Engineer: A glutamate on a target helix, hydrogen-bonded by two antibody serines, marks this site. The target is LSU ribosomal protein L38E from Ignicoccus: MQSFEELDKRVLSQPNKNVVRCKVTKGAEKSKVKVITSRRMYVIIIPTEKLDEVLNAIKEKTGCENVEIYE

The starting binder is an antibody Fv: VH: EVQLVESGGGLVQPGGSLRLSCAASGYTFEYYSIHWVRQAPGKGLEWIGGISPYKGRTIFSPKFKGRFTISADTSKNTAYLQMNSLRAEDTAVYYCARDNISNAFDYWGQGTLVTVSS VL: DIQMTQSPSSLSASVGDRVTITCRASSSDSNIYVHWYQQKPGKAPKLLIYSTSRLQSGVPSRFSGSRSGTDFTLTISSLQPEDFATYYCQQSKSYNSPPTFGQGTKVEIK

Predicted complex (target, then binder):
Amino acid sequence: MQSFEELDKRVLSQPNKNVVRCKVTKGAEKSKVKVITSRRMYVIIIPTEKLDEVLNAIKEKTGCENVEIYE
Amino acid sequence: EVQLVESGGGLVQPGGSLRLSCAASGYTFEYYSIHWVRQAPGKGLEWIGGISPYKGRTIFSPKFKGRFTISADTSKNTAYLQMNSLRAEDTAVYYCARDNISNAFDYWGQGTLVTVSS
Amino acid sequence: DIQMTQSPSSLSASVGDRVTITCRASSSDSNIYVHWYQQKPGKAPKLLIYSTSRLQSGVPSRFSGSRSGTDFTLTISSLQPEDFATYYCQQSKSYNSPPTFGQGTKVEIK
């Protein structure tokens, strides 16, 4: 999983995926976002400046608010 | 730059109807919920309801459910507040606001005034 | 629904004073978060503090927030002339829970 666009298309926009939680390792320039479903974990690395947009998209598309952020 | 612009306010008679618009720009519209908050002259902030544009899911304050409806048009990046059976106490400035992952309202429009009077 | 009781309704203070504003939640649920807004006359509210204690980007560090039990507090450590405004708290609990606002606190500079 290389990009948020790919994550969005293949996971967040799929009604059969059940996103249970997100874990974030927040770095100064890059952040790692782990999206955990009932079946598997998906990982992307994004610019930290895009982190808020990505987390909001996950909330809006999946209803998942269970987010842990590690700095 | 994130911007929200309300429009459609004005003078209306009691019992009348009015539709407000909230035009959003500078961000991906379906990634954030839009909420309507009003403020009567000299009074505090009052939450009306919100919409998640991705699937059109709405949530309302029980006070307004039945008289007001909220919708969104993702092709126009616009949310709407339809107000029916208006009363004098509905006179207020109406704001739209974007929420964020923390469920705080991080961006607000400048508001549009609705005056309900004979 | 969770009600937020904000106090005081107004206060007067001098430049440099420490100012404290409190919102009390009607529930002790641990998943209640409070956000704080500043509103100047004729303007829309501006987010200051989110998630109870986190400072919004671009907001001076003299603003802070905290929680003790059902009491949520906004503190201005050293009041400045530009802090003349009305302040509102807003609770949130979850994605599907209705938010509610406190009644507001008007801060006047002597």
């Amino acid at each position: 999983m290389q990009s948020f666009e790919e994550l969005d298309k293949r996971v967040l926009s799929q009604p059969n995926k059940n996103v249970v939680r997100c874990k974030v390792t927040k770095g100064a320039e890059k952040s790692k976002v782990k999206v955990i479903t009932s079946r598997r974990m998906y990982v992307i690395i994004i610019p930290t400046e895009k982190l808020d947009e990505v987390l909001n998209a996950i909330k809006e598309k999946t209803g998942c608010e269970n987010v842990e952020i590690y700095e | 730059e994130v911007q929200l612009v309300e429009s459609g306010g004005g003078l209306v008679q009691p019992g009348g109807s009015l539709r407000l618009s909230c035009a959003a720009s500078g961000y991906t519209f379906e990634y954030y919920s839009i909420h309507w908050v009003r403020q009567a002259p000299g009074k505090g902030l009052e939450w009306i309801g919100g919409i998640s544009p991705y699937k059109g899911r709405t949530i309302f304050s029980p006070k307004f459910k039945g008289r007001f409806t909220i919708s969104a048009d993702t092709s126009k990046n616009t949310a709407y507040l339809q107000m029916n059976s208006l009363r004098a106490e509905d006179t207020a400035v109406y704001y739209c606001a974007r929420d964020n992952i923390s469920n705080a309202f991080d961006y607000w429009g400048q508001g549009t005034l609705v005056t309900v009077s004979s | 629904d969770i009600q937020m009781t904000q106090s005081p309704s107004s206060l007067s203070a001098s430049v440099g004073d420490r100012v404290t504003i409190t919102c009390r939640a009607s529930s002790s649920d641990s998943n209640i978060y409070v956000h704080w807004y500043q509103q100047k006359p004729g303007k829309a509210p501006k987010l200051l503090i989110y998630s109870t204690s986190r400072l919004q980007s671009g907001v001076p560090s003299r603003f802070s927030g905290s929680r003790s039990g059902t009491d949520f507090t906004l503190t201005i450590s050293s009041l400045q002339p530009e802090d003349f405004a009305t302040y509102y708290c807003q609770q949130s609990k979850s994605y599907n829970s209705p938010p509610t606002f406190g009644q507001g606190t008007k801060v006047e500079i002597k």

Analyst: Every structure and binding outcome here is a computer prediction, not a measurement. Numbering runs sequentially along each chain. Binder residues are labelled heavy-chain or light-chain, and all others are the target's.

Engineer: Heavy-chain Tyr32 rests against Asn56, and heavy-chain Tyr54 against Lys61. How does swapping heavy-chain Tyr32 to Leu and Tyr54 to Lys compare with the start?

Analyst: It falls far short in predicted affinity. No reliable pose emerges, so contacts cannot say which swap is responsible.

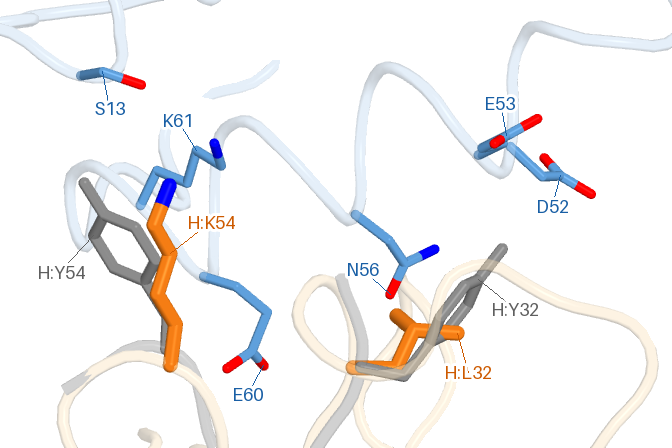
Heavy-chain Tyr32 to Leu and Tyr54 to Lys are overlaid on the earlier pose near Asn56 and Lys61, with old side chains gray, new ones orange and target residues blue. Dashes in these pictures mark polar contacts in a single prediction; the text counts only contacts that most of the models share.

Engineer: Would I regret ordering heavy-chain Ser33 to Arg, heavy-chain Asn100 to Glu and light-chain Tyr95 to His? The originals hydrogen-bond to Glu60, Lys59 and Glu65, respectively.

Analyst: Probably; computed binding gets far worse. The mutant has no dependable pose to explain why, and the starting design stays.

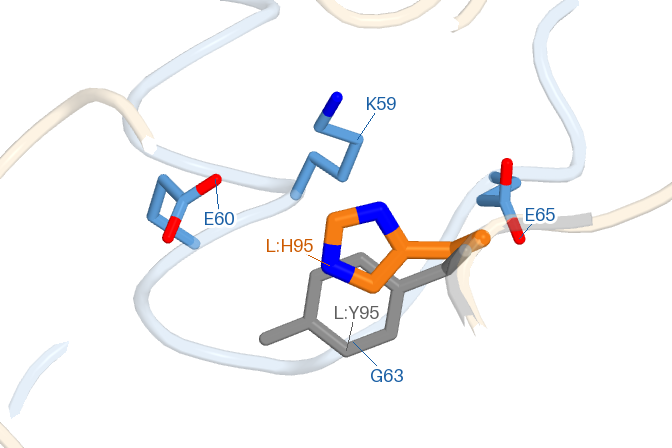
Light-chain Tyr95 to His is overlaid on the earlier pose near Lys59, Gly63 and Glu65.

Engineer: Does heavy-chain Tyr54 to Trp with light-chain Asn31 to Tyr gain or lose affinity? The old tyrosine touches Lys61, while the asparagine has no steady contact.

Analyst: It gains predicted affinity and becomes the working design. The tryptophan spans Ser13 and Lys61, and heavy-chain Glu30 gains a salt bridge to Lys61, though it also nears the like-charged Asp8. Light-chain Tyr31 makes no lasting contact. The broader ring may cover more surface, but neither swap is tested alone.

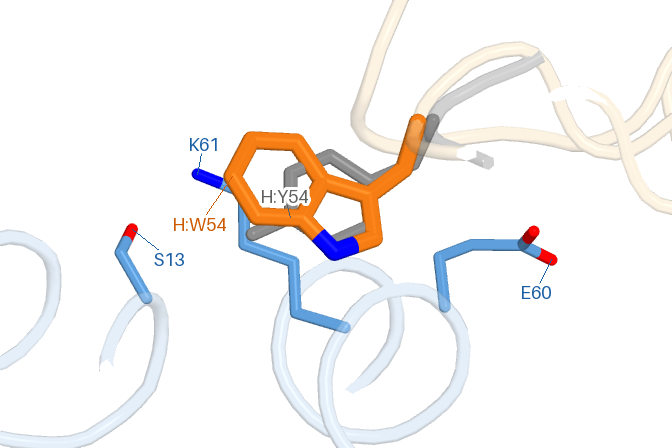
Heavy-chain Tyr54 to Trp is shown with Ser13, Glu60 and Lys61.

Engineer: Heavy-chain Tyr31 lies against Phe4, Glu53, Ala57 and Lys61 and hydrogen-bonds to Asp8. Light-chain Tyr95 covers Lys59, Gly63 and Glu65. What happens when both become Phe?

Analyst: Modelled affinity falls sharply, with no trustworthy pose. Only the hydroxyls are removed, so at least one seems to matter, perhaps the one facing Asp8.

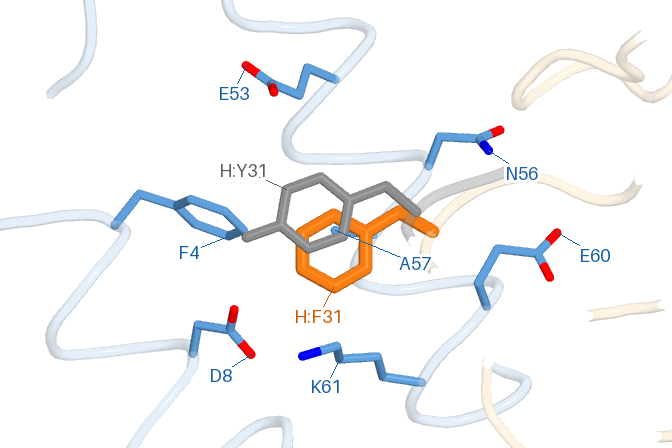
Heavy-chain Tyr31 to Phe is overlaid on the earlier pose near Phe4, Asp8 and Lys61.

Engineer: Briefly, how do heavy-chain Tyr32 to His, Ser33 to Asn and Asn103 to Asp change binding? The tyrosine meets Asn56, the serine bonds to Glu60, and the asparagine to Lys59 and Glu65.

Analyst: They severely erode predicted binding, leaving no clear pose. An aspartate beside Glu65 could be repelled, but that is conjecture.

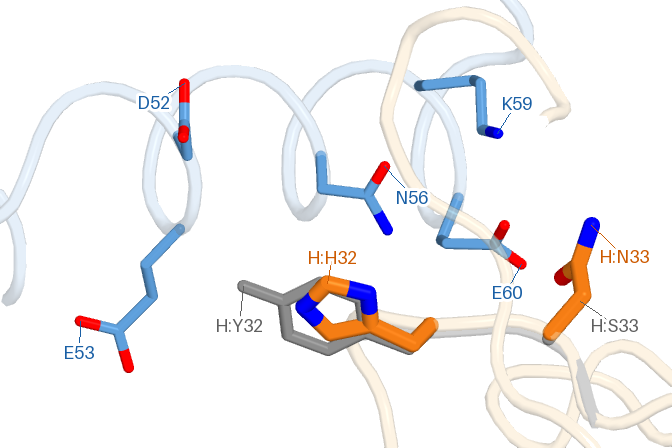
Heavy-chain Tyr32 to His and Ser33 to Asn are overlaid on the earlier pose near Asn56 and Glu60.

Engineer: Suppose someone swaps heavy-chain Ser52 to Phe, where the serine hydrogen-bonds to Glu60. Is that an upgrade?

Analyst: No, a predicted downgrade. The ring only grazes Glu60, and heavy-chain Glu30 loses its salt bridge to Lys61. The carboxylate of Glu60 probably prefers a small hydrogen-bond donor to a bulky hydrophobe.

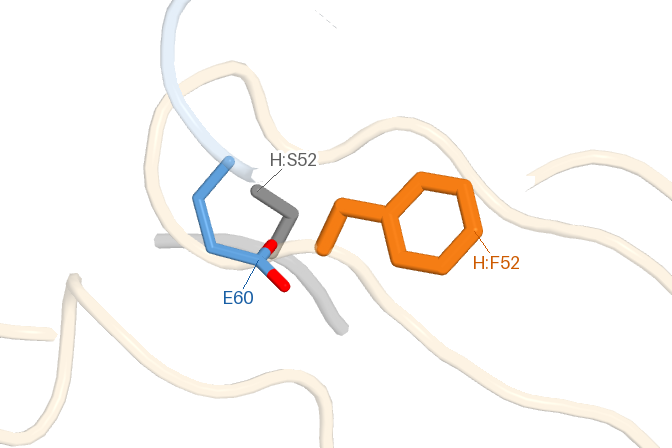
Heavy-chain Ser52 to Phe is shown beside Glu60.

Engineer: In CDR-H3, heavy-chain Ile101 leans on Leu55 and Lys59, and its backbone bonds to Asn56. How does heavy-chain Ile101 to Ser compare with the working design?

Analyst: It is predicted to outperform it by far, and is carried forward. The serine bonds to Asp52 through both hydroxyl and backbone while still contacting Leu55 and Asn56. Heavy-chain Tyr32 also gains bonds to Asp52 and the Glu53 backbone, though heavy-chain Thr28 loses its bond to Glu53. A small donor apparently suits this acidic stretch of helix.

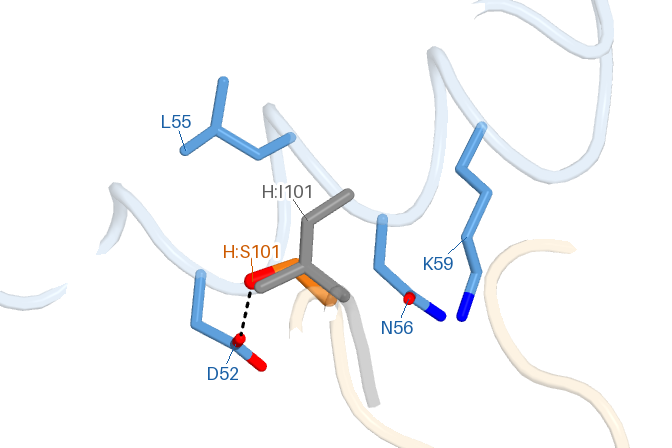
Heavy-chain Ile101 to Ser is shown with Asp52, Leu55, Asn56 and Lys59.

Engineer: Would I regret heavy-chain Ser33 to Gly, heavy-chain Asp99 to Ser and light-chain Tyr95 to Ser? The old serine bonds to Glu60, the aspartate pairs with Lys59 close to Glu60, and the tyrosine covers Lys59, Gly63 and Glu65.

Analyst: No, expected binding improves, and all three join the working design. The backbones of heavy-chain Gly33 and Ser99 bond to Glu60 and Asn56, respectively, and light-chain Ser95 adds a side-chain bond to Glu65. Heavy-chain Tyr32 gives up its recent hydrogen bonds. Easing repulsion from Glu60 may outweigh the lost salt bridge, but the credit cannot be divided.

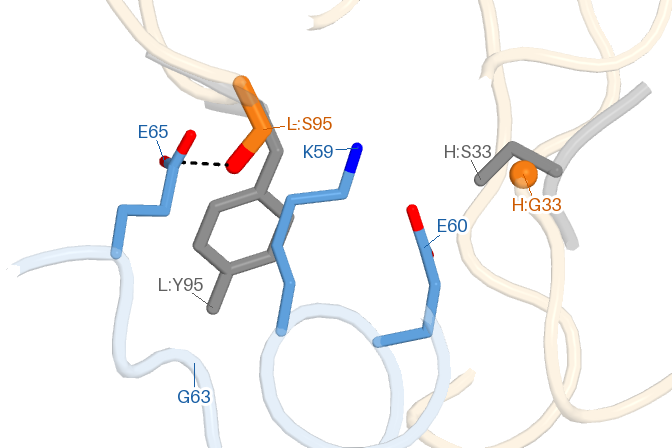
Light-chain Tyr95 to Ser and heavy-chain Ser33 to Gly are shown with Lys59, Glu60 and Glu65.

Engineer: Do heavy-chain Thr28 to Val, heavy-chain Tyr32 to Asp and light-chain Arg54 to Tyr gain or lose affinity? The threonine brushes Glu53, the tyrosine meets Asn56, and the arginine pairs with Glu71 near Lys26.

Analyst: The mutant loses much of its computed affinity and has no credible pose. Removing the ring or the salt bridge could each contribute.

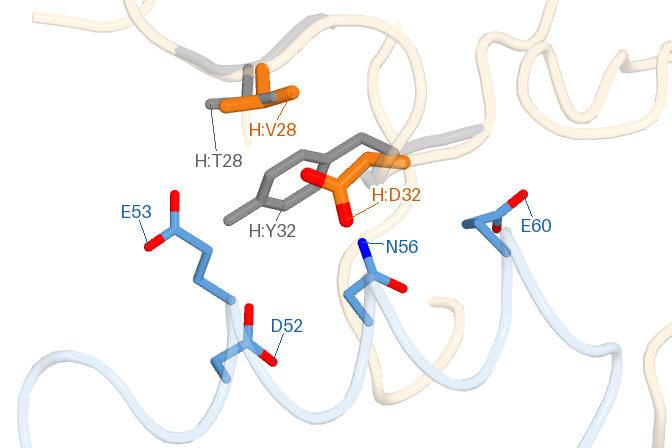
Heavy-chain Tyr32 to Asp and Thr28 to Val are overlaid on the earlier pose near Glu53 and Asn56.

Engineer: Light-chain Asn96 hardly reaches Glu65. What happens with light-chain Asn96 to Lys?

Analyst: Predicted affinity holds about steady, and the swap is not kept. The lysine only skims Gly63 and Glu65 without forming a salt bridge, which suggests a peripheral position.

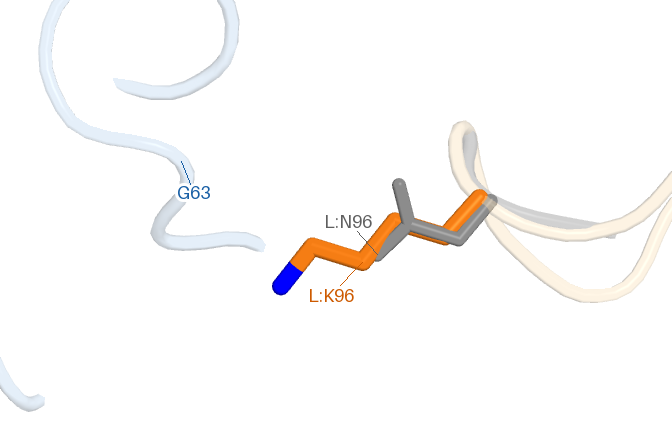
Light-chain Asn96 to Lys is shown near Gly63.

Engineer: How does heavy-chain Tyr32 to Arg alone change binding, given that the ring sits against Asn56?

Analyst: It greatly erodes modelled binding. The arginine forms a salt bridge with Asp52 and bonds to Asn56. However, heavy-chain Tyr31 and Ser99 lose their backbone bonds to Asn56, as does heavy-chain Ser101 to Asp52. The new charge pair seems to come at the expense of the surrounding network.

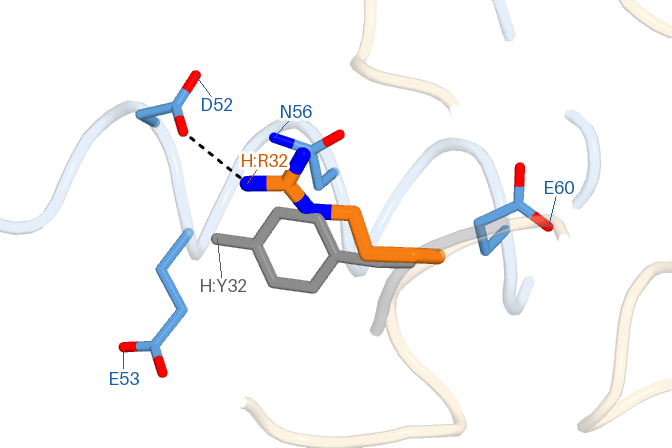
Heavy-chain Tyr32 to Arg is shown with Asp52 and Asn56.

Engineer: Suppose someone swaps heavy-chain Tyr31 to Arg and Tyr32 to Leu. The first ring touches Phe4, Asp8, Glu53, Ala57 and Lys61, and the second Asn56. Is that an upgrade?

Analyst: No, a large predicted downgrade, without a convincing pose. Lost aromatic packing is a plausible cause.

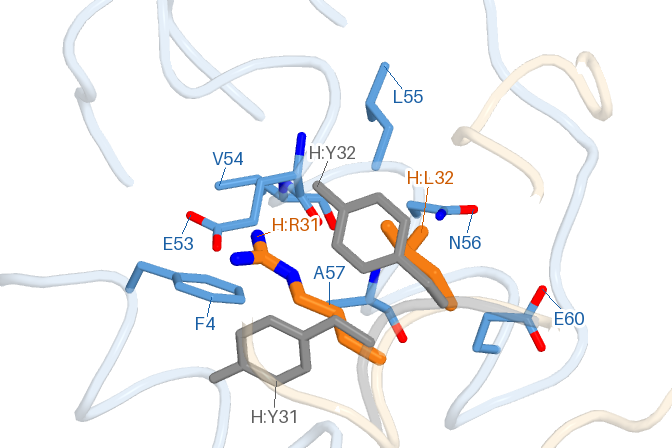
Heavy-chain Tyr31 to Arg and Tyr32 to Leu are overlaid on the earlier pose near Phe4, Asn56 and Ala57.

Engineer: How does reverting heavy-chain Trp54 to Tyr and Ser101 to Ile compare with the working design? The tryptophan touches Ser13 and Lys61, and the serine Asp52, Leu55 and Asn56.

Analyst: Its expected affinity falls far short. The tyrosine misses Ser13, and the isoleucine regains Lys59 but makes no bonds to Asp52. Heavy-chain Tyr31 also loses its bond to Asp8. This fits the earlier gains, although the two reversions are not separated.

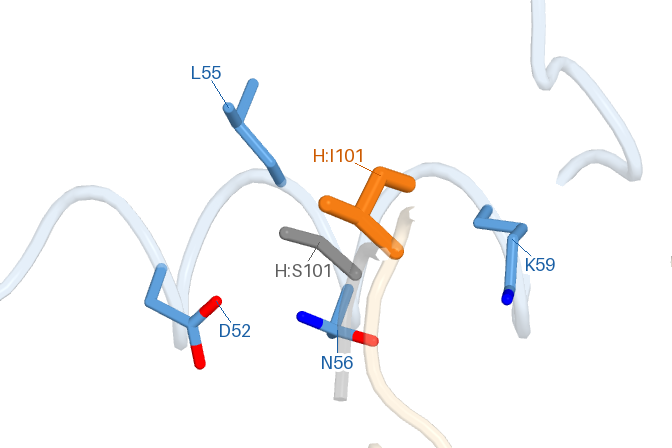
Heavy-chain Ser101 to Ile is shown with Asp52, Leu55, Asn56 and Lys59.

Engineer: Would I regret heavy-chain Tyr32 to Arg, heavy-chain Gly33 to Arg and light-chain Ser94 to Tyr? In order, the originals rest on Asn56, bond to Glu60 and graze Glu65.

Analyst: Probably; predicted binding gets far worse, and no pose is reliable. The first swap is damaging alone, so the part played by the others is unknown.

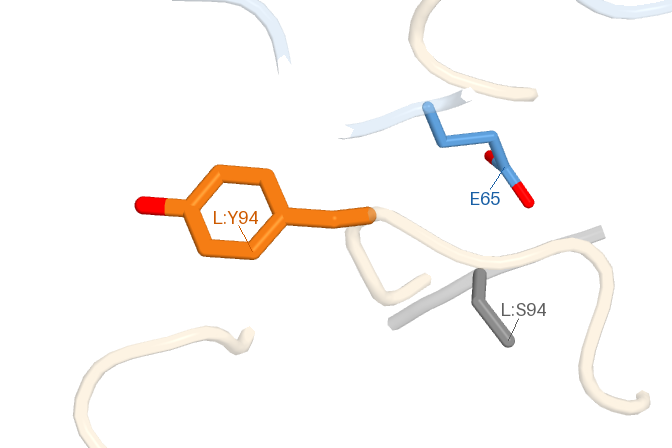
Light-chain Ser94 to Tyr is overlaid on the earlier pose near Glu65.

Engineer: Do heavy-chain Tyr32 to Asp, Ser99 to Leu and Asn103 to Glu gain or lose affinity? The first two contact Asn56, and the third bonds to Lys59 and Glu65.

Analyst: The mutant loses heavily in computed affinity, with no settled pose. Two added acids may be unwelcome on a face already rich in carboxylates.

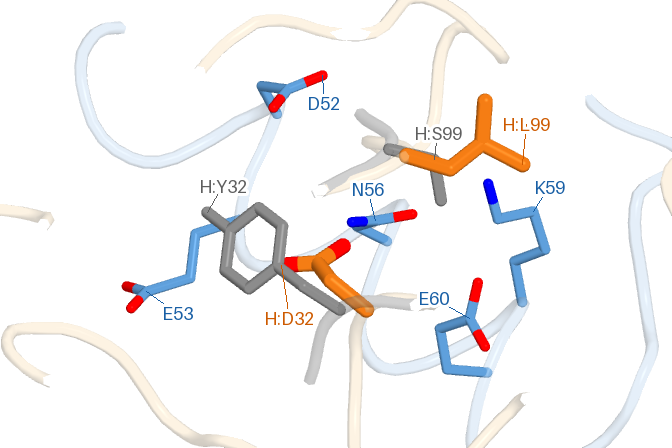
Heavy-chain Tyr32 to Asp and Ser99 to Leu are overlaid on the earlier pose near Asp52, Asn56 and Glu60.

Engineer: Which design comes out best?

Analyst: The one carrying heavy-chain Gly33, Trp54, Ser99 and Ser101 with light-chain Tyr31 and Ser95. Its interface is confidently modelled, and its predicted binding is far better than at the start: VH: EVQLVESGGGLVQPGGSLRLSCAASGYTFEYYGIHWVRQAPGKGLEWIGGISPWKGRTIFSPKFKGRFTISADTSKNTAYLQMNSLRAEDTAVYYCARSNSSNAFDYWGQGTLVTVSS VL: DIQMTQSPSSLSASVGDRVTITCRASSSDSYIYVHWYQQKPGKAPKLLIYSTSRLQSGVPSRFSGSRSGTDFTLTISSLQPEDFATYYCQQSKSSNSPPTFGQGTKVEIK

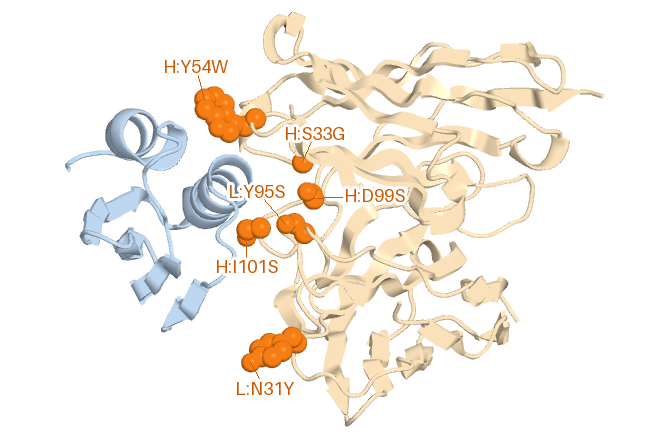
The whole final complex shows the target in pale blue, the binder in pale orange and side chains changed from the start as orange spheres.

Engineer: What does this target want from a binder?

Analyst: The predictions favor aromatic packing alongside small residues that hydrogen-bond to the helix from Asp52 to Lys61. The rings are heavy-chain Tyr31 by Phe4 and Asp8, heavy-chain Tyr32 on Asn56, and heavy-chain Trp54 across Ser13 and Lys61.

Single swaps support heavy-chain Ser101 facing Asp52 and heavy-chain Ser52 facing Glu60. Heavy-chain Gly33 and Ser99 with light-chain Ser95 are favored as a group, while heavy-chain Asn103 offers a neutral amide between Lys59 and Glu65.

The predictions disfavor bulky hydrophobes at heavy-chain positions 52 and 101, and every mutant replacing heavy-chain Tyr31 or Tyr32, though most of those carry other swaps too. They also caution against trading backbone hydrogen bonds for a new salt bridge.